Notes on a helical minibinder for a bacterial ParA family protein

The starting design is a 63-residue minibinder that lays two helices and their connecting loop against the target, a bacterial ParA family protein. All structures and binding effects described here are computed, and none has been tested experimentally.

Target sequence: MIITIYSFKGGVGKTSISVNLSLTLGWQVYSNDYYSPLEDVLPKERFKKYEPNEEIPPYMGKDSLIFDFGGQIDFRIIPAILQSNFVLIPLINEIIDIRVTISTIEAVRELNDNIIIVVNRTQKDDFQQARKQILEHYDYPIFEIKKSRAISDVFKTGKSIQAMVARGGLKRFNYSSIDHQFQTLIKHIIINR

Starting binder sequence: MKELTKEQEEELEQLLEFIDKMQKAAVRLVSKAKSFTEGQKEDILEGAKKHGERWLEKFYERV

Modelled complex:
């Protein structure tokens, strides 16, 4: 299975989703962002950063791969999106980010219609507000990932949220909710492959 | 010109089909998605061409 996590706009927490999925599932992360913090949290055999102008090979039949891609669509994005089983489009509940997400969906759906929307770093009514506005334009599946210190702990420790919850104690108490949100997203991806 | 094994011929056929699919998808994207500048459209089309050329080059380097 190949998944692309893609957004036109930075600052939506795309890499935090990629890293926790990689650590939870044991999948590789391939990125087009040379400055992403992947080496700070993933073992070196778990990730690759493409050089500028490096071609993306055809991964026909490849399994267990996450593309962590951002920015405007360039020559490398098309083959990655075409080869993916799902394209995850993360956003935060801000007016500019919602507008950018609608434009991202417009472009991505011409390449791959298996789109999953993830409203990231949510608080209070963020999920329902963002979901309502997206549903005015598109009816793709929409998931929530709440704002949580669990994300900073993933980058600090190199452990998945699932692993931290499994060890028990205060981490289970504090992180079970966001872990459940990730498990719900993972279950959807795995069952509907 | 090197002779390809049957397996290499099948790989090449799949690769050519995917290159065609990718290049057609690039054309469809630039014609239908309204959010791109003319420069972005040119980069998308040129990049799809360059990817196809490099994939074929890499294939023949392996044979």
């Amino acid at each position: 299975m190949i998944i692309t996590i893609y957004s036109f706009k930075g600052g939506v927490g795309k890499t935090s989703i990629s890293v926790n999925l990689s650590l939870t599932l044991g999948w590789q992360v391939y990125s087009n962002d040379y400055y992403s913090p992947l080496e700070d949290v993933l073992p070196k055999e778990r990730f690759k950063k493409y050089e500028p102008n490096e071609e993306i090979p055809p991964y026909m039949g490849k399994d267990s791969l996450i593309f962590d891609f951002g920015g405007q669509i360039d020559f490398r994005i098309i083959p990655a999106i075409l080869q993916s089983n799902f394209v995850l489009i993360p956003l935060i509940n801000e007016i500019i980010d919602i507008r950018v997400t609608i434009s991202t969906i417009e472009a991505v759906r011409e390449l791959n219609d298996n789109i999953i929307i993830v409203v990231n770093r949510t608080q209070k009514d963020d999920f329902q507000q963002a979901r309502k506005q997206i549903l005015e334009h598109y009816d793709y599946p929409i998931f929530e990932i709440k704002k949580s210190r669990a994300i900073s702990d993933v980058f600090k420790t190199g452990k998945s949220i699932q692993a931290m919850v499994a060890r028990g104690g205060l981490k289970r108490f504090n992180y079970s909710s966001i872990d459940h949100q990730f498990q719900t997203l993972i279950k959807h991806i795995i069952i509907n492959r | 010109m090197k002779e390809l094994t049957k397996e290499q011929e099948e790989e090449l056929e799949q690769l050519l089909e995917f290159i065609d699919k990718m290049q057609k998808a690039a054309v469809r994207l630039v014609s239908k998605a309204k959010s791109f500048t003319e420069g972005q459209k040119e980069d998308i089309l040129e990049g799809a061409k360059k990817h196809g050329e490099r994939w074929l080059e890499k294939f023949y380097e392996r044979v």

From the binder's first helix, Phe18, Met22, Ala25 and Leu29 cover a largely nonpolar target patch that includes Ile78, Pro79, Leu82 and Leu111, while Arg28 and Lys32 reach target Glu110. In the loop, Ala33 rests on target Ala107 and Phe36 on target Ile73. The second helix brings His51, Arg54 and Trp55 to the target loop running from Glu55 to Pro58.

1. A replacement is made in the binder's second helix: tryptophan 55 to leucine. The predicted outcome for binding is an improvement. Trp55 hydrogen-bonds to the backbone of target Ile56 and lies against Ile56, Pro57, Pro58 and Pro79. Leu55 touches only target Glu55 and Pro57. Elsewhere, binder Met22 and Ala48 pick up target Phe75 and binder Phe18 picks up Pro57, although Phe18 and Met22 let go of Leu82. The smaller side chain may allow both helices to settle more comfortably. This mutant becomes the current lead.

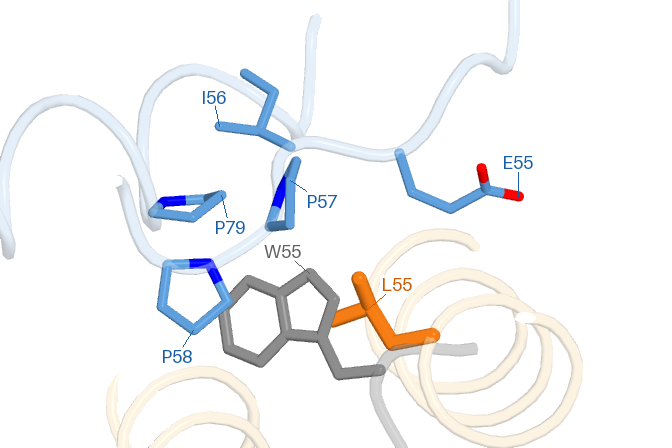
Tryptophan 55 (gray) to leucine (orange), with target Glu55, Ile56, Pro57, Pro58 and Pro79 in blue. Dashes in these pictures mark polar contacts in a single prediction; a bond that most other predictions lack is treated as absent in the text.

2. Next under examination is lysine 32 to arginine, in the first helix. Predicted call: it does essentially nothing to binding. Lys32 already lies against target Glu110, and Arg32 adds a salt bridge to that contact. Exposed charge pairs compete with water, which may explain why the bridge brings no evident gain. The current lead stands.

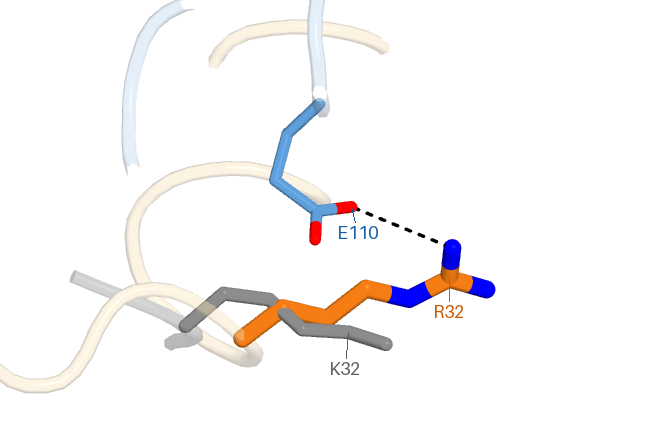
Lysine 32 to arginine, shown with target Glu110.

3. With lysine 21 to arginine, methionine 22 to leucine and lysine 32 to arginine, the modeled complex seems about as tightly bound as the current lead. Binder position 21 trades packing against target Leu82 for a hydrogen bond to its backbone. Leu22 keeps the methionine's contacts with target Phe75 and Pro79 and adds Ile78, while Arg32 again pairs with Glu110. These conservative first-helix replacements appear tolerated as a group, but are not carried forward.

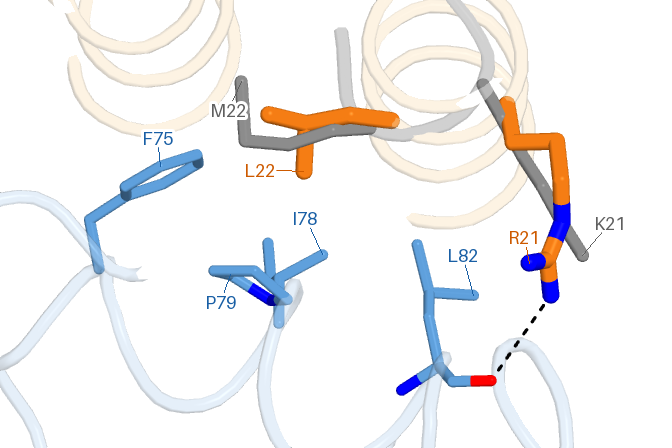
Methionine 22 to leucine and lysine 21 to arginine, with target Phe75, Ile78, Pro79 and Leu82.

4. Regarding the target, the leucine 55 to isoleucine mutant is predicted to be about as good a binder as the current lead. Both side chains sit against target Glu55 and Pro57. Binder His51 gains a contact with target Pro79, and binder Lys58 loses its salt bridge to target Glu55. The site seems indifferent to where a nonpolar side chain of this size branches. Leu55 stays.

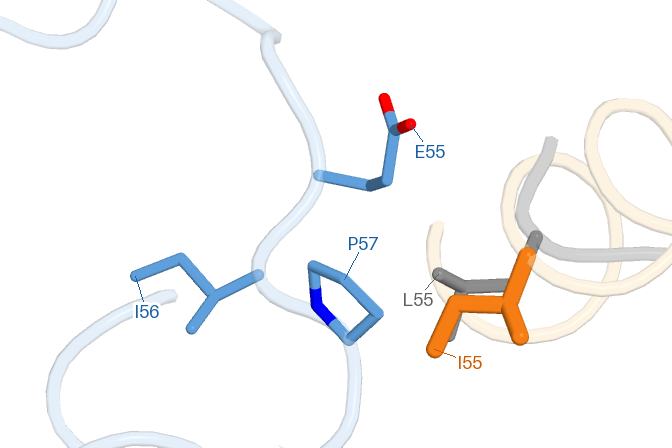
Leucine 55 to isoleucine, beside target Glu55, Ile56 and Pro57.

5. As a result of glycine 47 to alanine, computed affinity is neither clearly gained nor lost. Gly47, in the second helix, only grazes target Phe75, whereas the alanine methyl group rests against it. Alanine also generally suits a helix better than glycine, but any benefit seems too small to register. The current lead keeps Gly47.

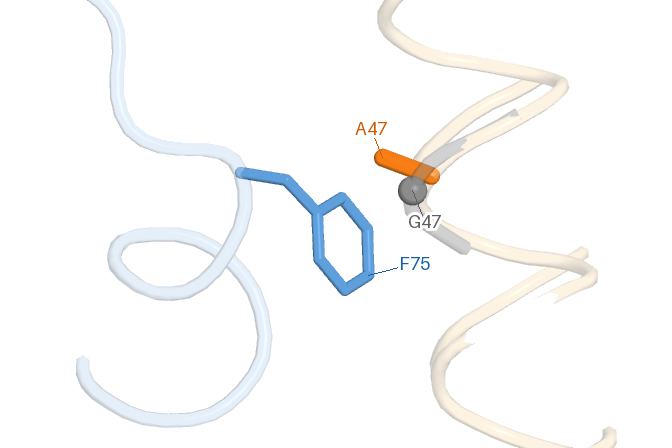
Glycine 47 to alanine, next to target Phe75.

6. The mutant combining lysine 21 to valine, lysine 32 to tyrosine and leucine 55 to histidine probably binds far worse, according to the prediction. In the current lead, these positions touch target Leu82, Glu110 and the Glu55–Pro57 stretch, respectively. The mutant cannot be placed reliably on the target, so its contacts are unknown. It removes positive charges from the first helix and puts a polar ring in place of leucine, but the blame cannot be assigned to any one replacement. All are dropped.

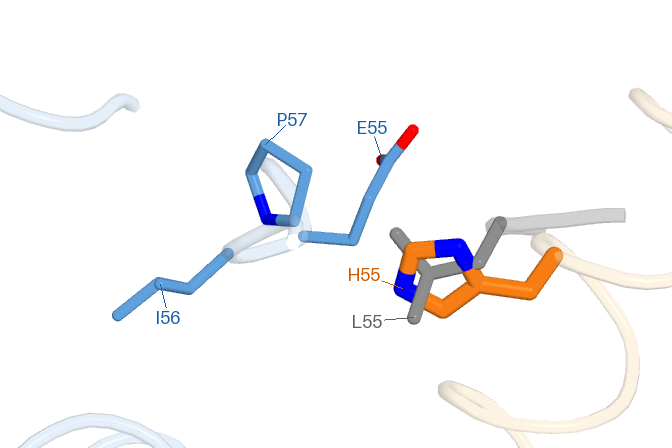
Leucine 55 to histidine, with target Glu55, Ile56 and Pro57.

7. A single replacement is made in the binder: lysine 21 to arginine. The expected outcome for binding is no real change. As in mutant 3, packing against target Leu82 gives way to a hydrogen bond with its backbone. Either long, basic side chain appears to serve here, and the current lead stays as it is.

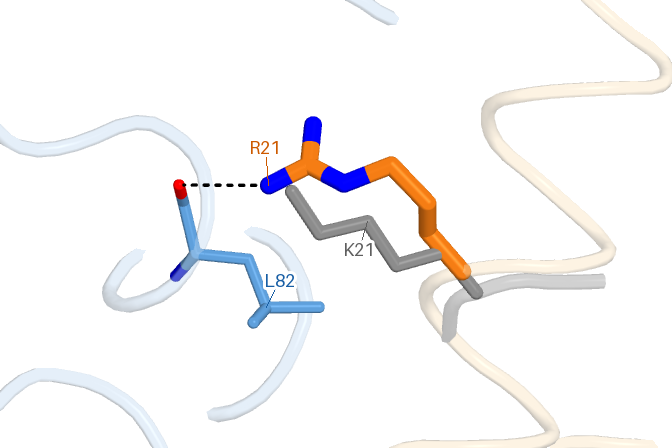
Lysine 21 to arginine, beside target Leu82.

8. Attention turns to arginine 54 to tyrosine, in the second helix. Predicted call: it sharply reduces binding. Arg54 both lies against target Glu55 and forms a salt bridge with it. Tyr54 keeps the contact but has no charge to offer. Binder Lys58 also loses its bridge to Glu55, while binder Ile44 gains target Ile73. Since mutant 4 loses the Lys58 bridge without evident cost, the likelier cause is the loss of the Arg54 pairing, or of both together. Arg54 is retained.

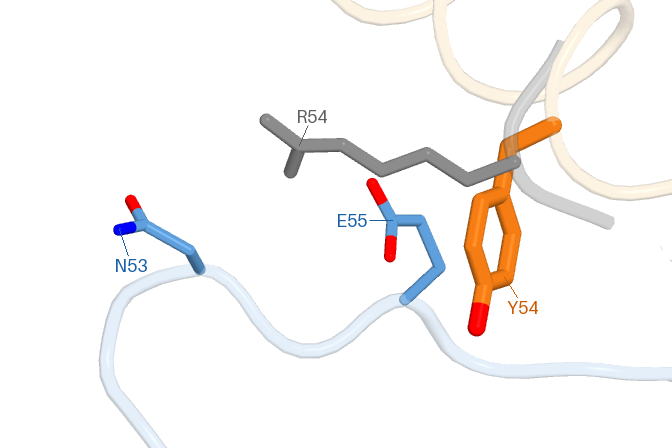
Arginine 54 to tyrosine, with target Asn53 and Glu55.

9. With alanine 48 to phenylalanine, the modeled complex seems much more loosely bound. Ala48 faces the target from the second helix and touches its Phe75. The mutant yields no dependable binding arrangement, so there are no new contacts to compare. A large, rigid ring may simply not fit the space between the helix and the target. The replacement is dropped.

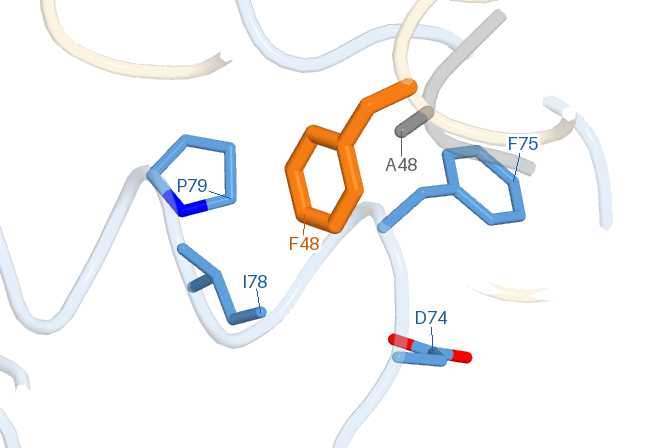
Alanine 48 to phenylalanine, with target Asp74, Phe75, Ile78 and Pro79.

10. Against this target, the alanine 48 to isoleucine mutant is predicted to be a better binder than the current lead. Ile48 keeps the contact with target Phe75 and extends to Ile78, while binder Met22 gives up Phe75. Taken with mutant 9, this suggests a nonpolar hollow that alanine underfills and phenylalanine overcrowds. The mutant, carrying Leu55 and Ile48, becomes the current lead.

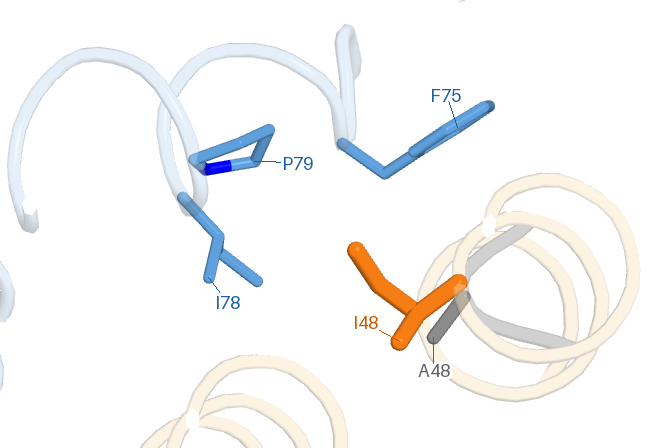
Alanine 48 to isoleucine, with target Phe75, Ile78 and Pro79.

11. As a result of lysine 21 to arginine, lysine 32 to arginine and phenylalanine 36 to isoleucine, predicted affinity is gained. In the current lead, Phe36 has no consistent target contact, whereas Ile36 settles against target Ile73. Lys21 only brushes target Leu82, and Arg21 hydrogen-bonds to its backbone. Arg32 preserves a salt bridge to Glu110 that Lys32 also makes in this background. Binder Met22 gains target Ile78 and Leu82, and binder Ala33 gains Ala107. Binder Leu29 loses Ile78, and binder His51 loses Arg76. The arginines are neutral in an earlier background, but Ile36 is not tested alone, so the gain belongs to the set. All three replacements enter the current lead.

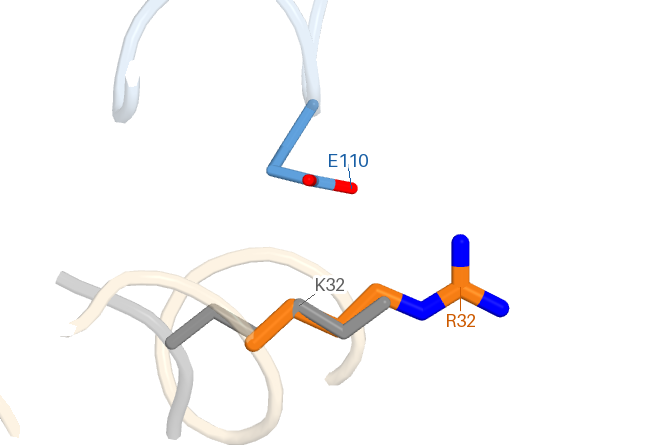
Lysine 32 to arginine, together with target Glu110.

12. The alanine 33 to tyrosine mutant probably binds the target worse, by the model's estimate. Ala33 sits in the binder's loop against target Ala107, and Tyr33 reaches Ile73 as well. Binder Ala25, Leu29 and Ile44 also gain nonpolar contacts. However, binder Met22 loses target Ile78 and Leu82, and the backbone of binder Lys34 loses its hydrogen bond to target Glu106. The bulky ring plausibly shifts the loop and first helix out of their preferred position. Ala33 stays.

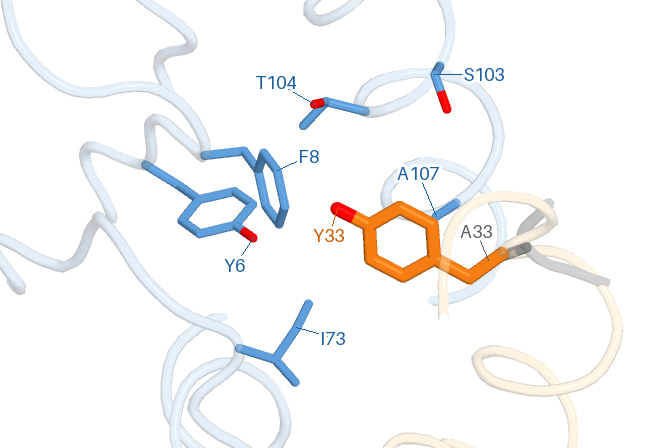
Alanine 33 to tyrosine, with the old binder overlaid on the new pose and target Tyr6, Phe8, Ile73, Ser103, Thr104 and Ala107 drawn.

13. The binder receives another replacement: leucine 55 to asparagine. The predicted outcome for binding is a decline. Asn55 still touches target Glu55 but loses Pro57. Binder Met22 loses target Ile78 and Leu82, while binder His51 gains Pro79. A short polar amide is presumably a poorer partner for the proline ring than leucine or isoleucine. Leu55 is kept.

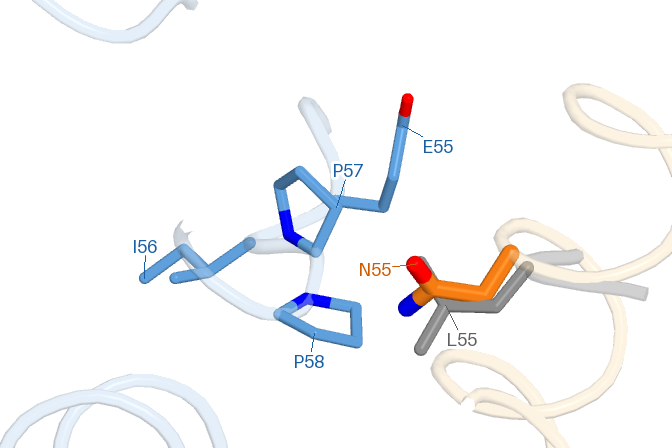
Leucine 55 to asparagine, with target Glu55, Ile56, Pro57 and Pro58.

14. Under examination here is histidine 51 to tyrosine, in the second helix. Predicted call: it reduces binding. Both residues touch target Glu55 and hydrogen-bond to the backbone of Ile56, but Tyr51 trades packing on Ile56 and Phe75 for Pro58 and Pro79. Binder Leu15, Met22 and Leu55 lose target Pro58, Ile78 and Glu55, respectively, while binder Leu29 gains Glu110 and binder Gln40 hydrogen-bonds to Gln72. The longer side chain seems to keep the backbone bond at the expense of the surrounding fit. His51 is retained.

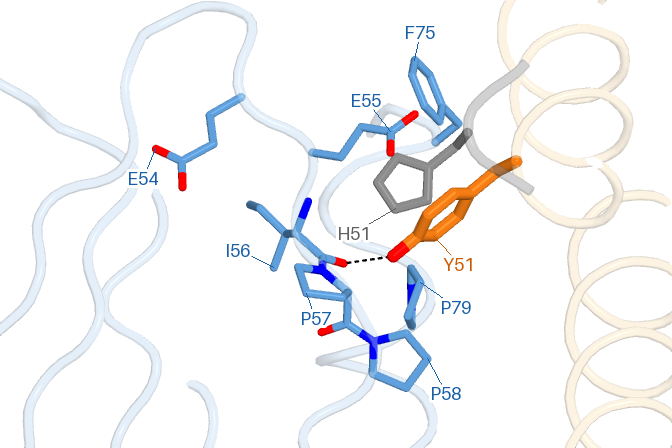
Histidine 51 to tyrosine, with target Glu54, Glu55, Ile56, Pro57, Pro58, Phe75 and Pro79.

15. With isoleucine 48 to alanine, the modeled complex seems more loosely bound. Ile48 rests on target Phe75 and Ile78, whereas Ala48 scarcely reaches Phe75. Binder Met22 loses Ile78 and Leu82, and binder Ile44 loses Asp74. New contacts from binder Arg21 and Leu29 apparently do not compensate. This reversal supports the value of Ile48 in a second background, and the current lead keeps it.

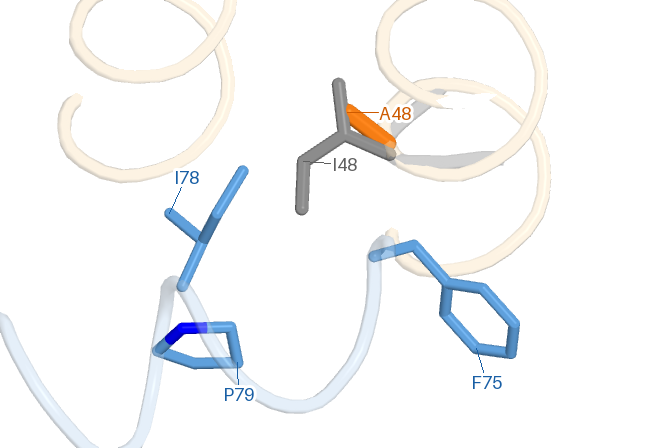
Isoleucine 48 to alanine, with target Phe75, Ile78 and Pro79.

The best design overall is mutant 11, which differs from the start by Arg21, Arg32, Ile36, Ile48 and Leu55. It is predicted to bind far better than the starting design, and its interface is modeled with confidence.

Final binder sequence: MKELTKEQEEELEQLLEFIDRMQKAAVRLVSRAKSITEGQKEDILEGIKKHGERLLEKFYERV

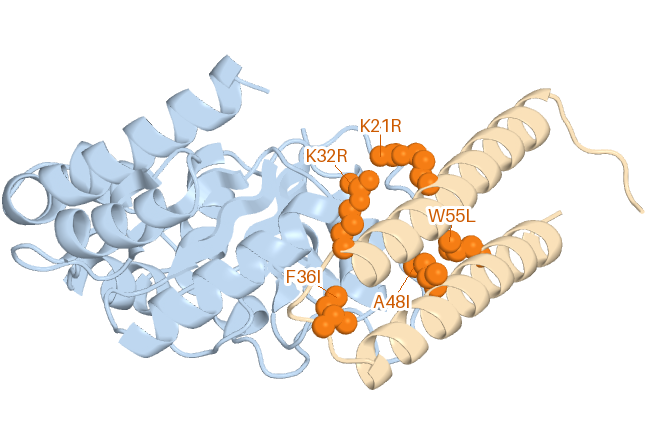
The whole final complex, with the target in pale blue, the binder in pale orange and the side chains that differ from the start as orange spheres.

For this target, the predictions favor closely fitted nonpolar side chains over its Phe75, Ile78, Pro79 and Leu82. Binder Phe18, Met22, Ala25 and Ile48 cover that patch, with position 48 preferring a medium-sized aliphatic residue. Binder position 55 does best with leucine or isoleucine against target Pro57, and His51 combines packing with a hydrogen bond to the target's Ile56 backbone. In the binder's loop, a small residue at 33 suits target Ala107, Lys34 and Ser35 hydrogen-bond to target Glu106, and Ile36 meets target Ile73, though its separate contribution is unknown.

Positive charge is favored opposite the target's glutamates, most clearly binder Arg54 against Glu55. Lysine and arginine appear interchangeable at binder 32, facing Glu110, and at binder 21, beside Leu82. The predictions argue against tyrosine at binder 33, 51 or 54, phenylalanine or alanine at 48, and tryptophan or asparagine at 55. An added contact appears useful only when the neighboring ones keep a good fit.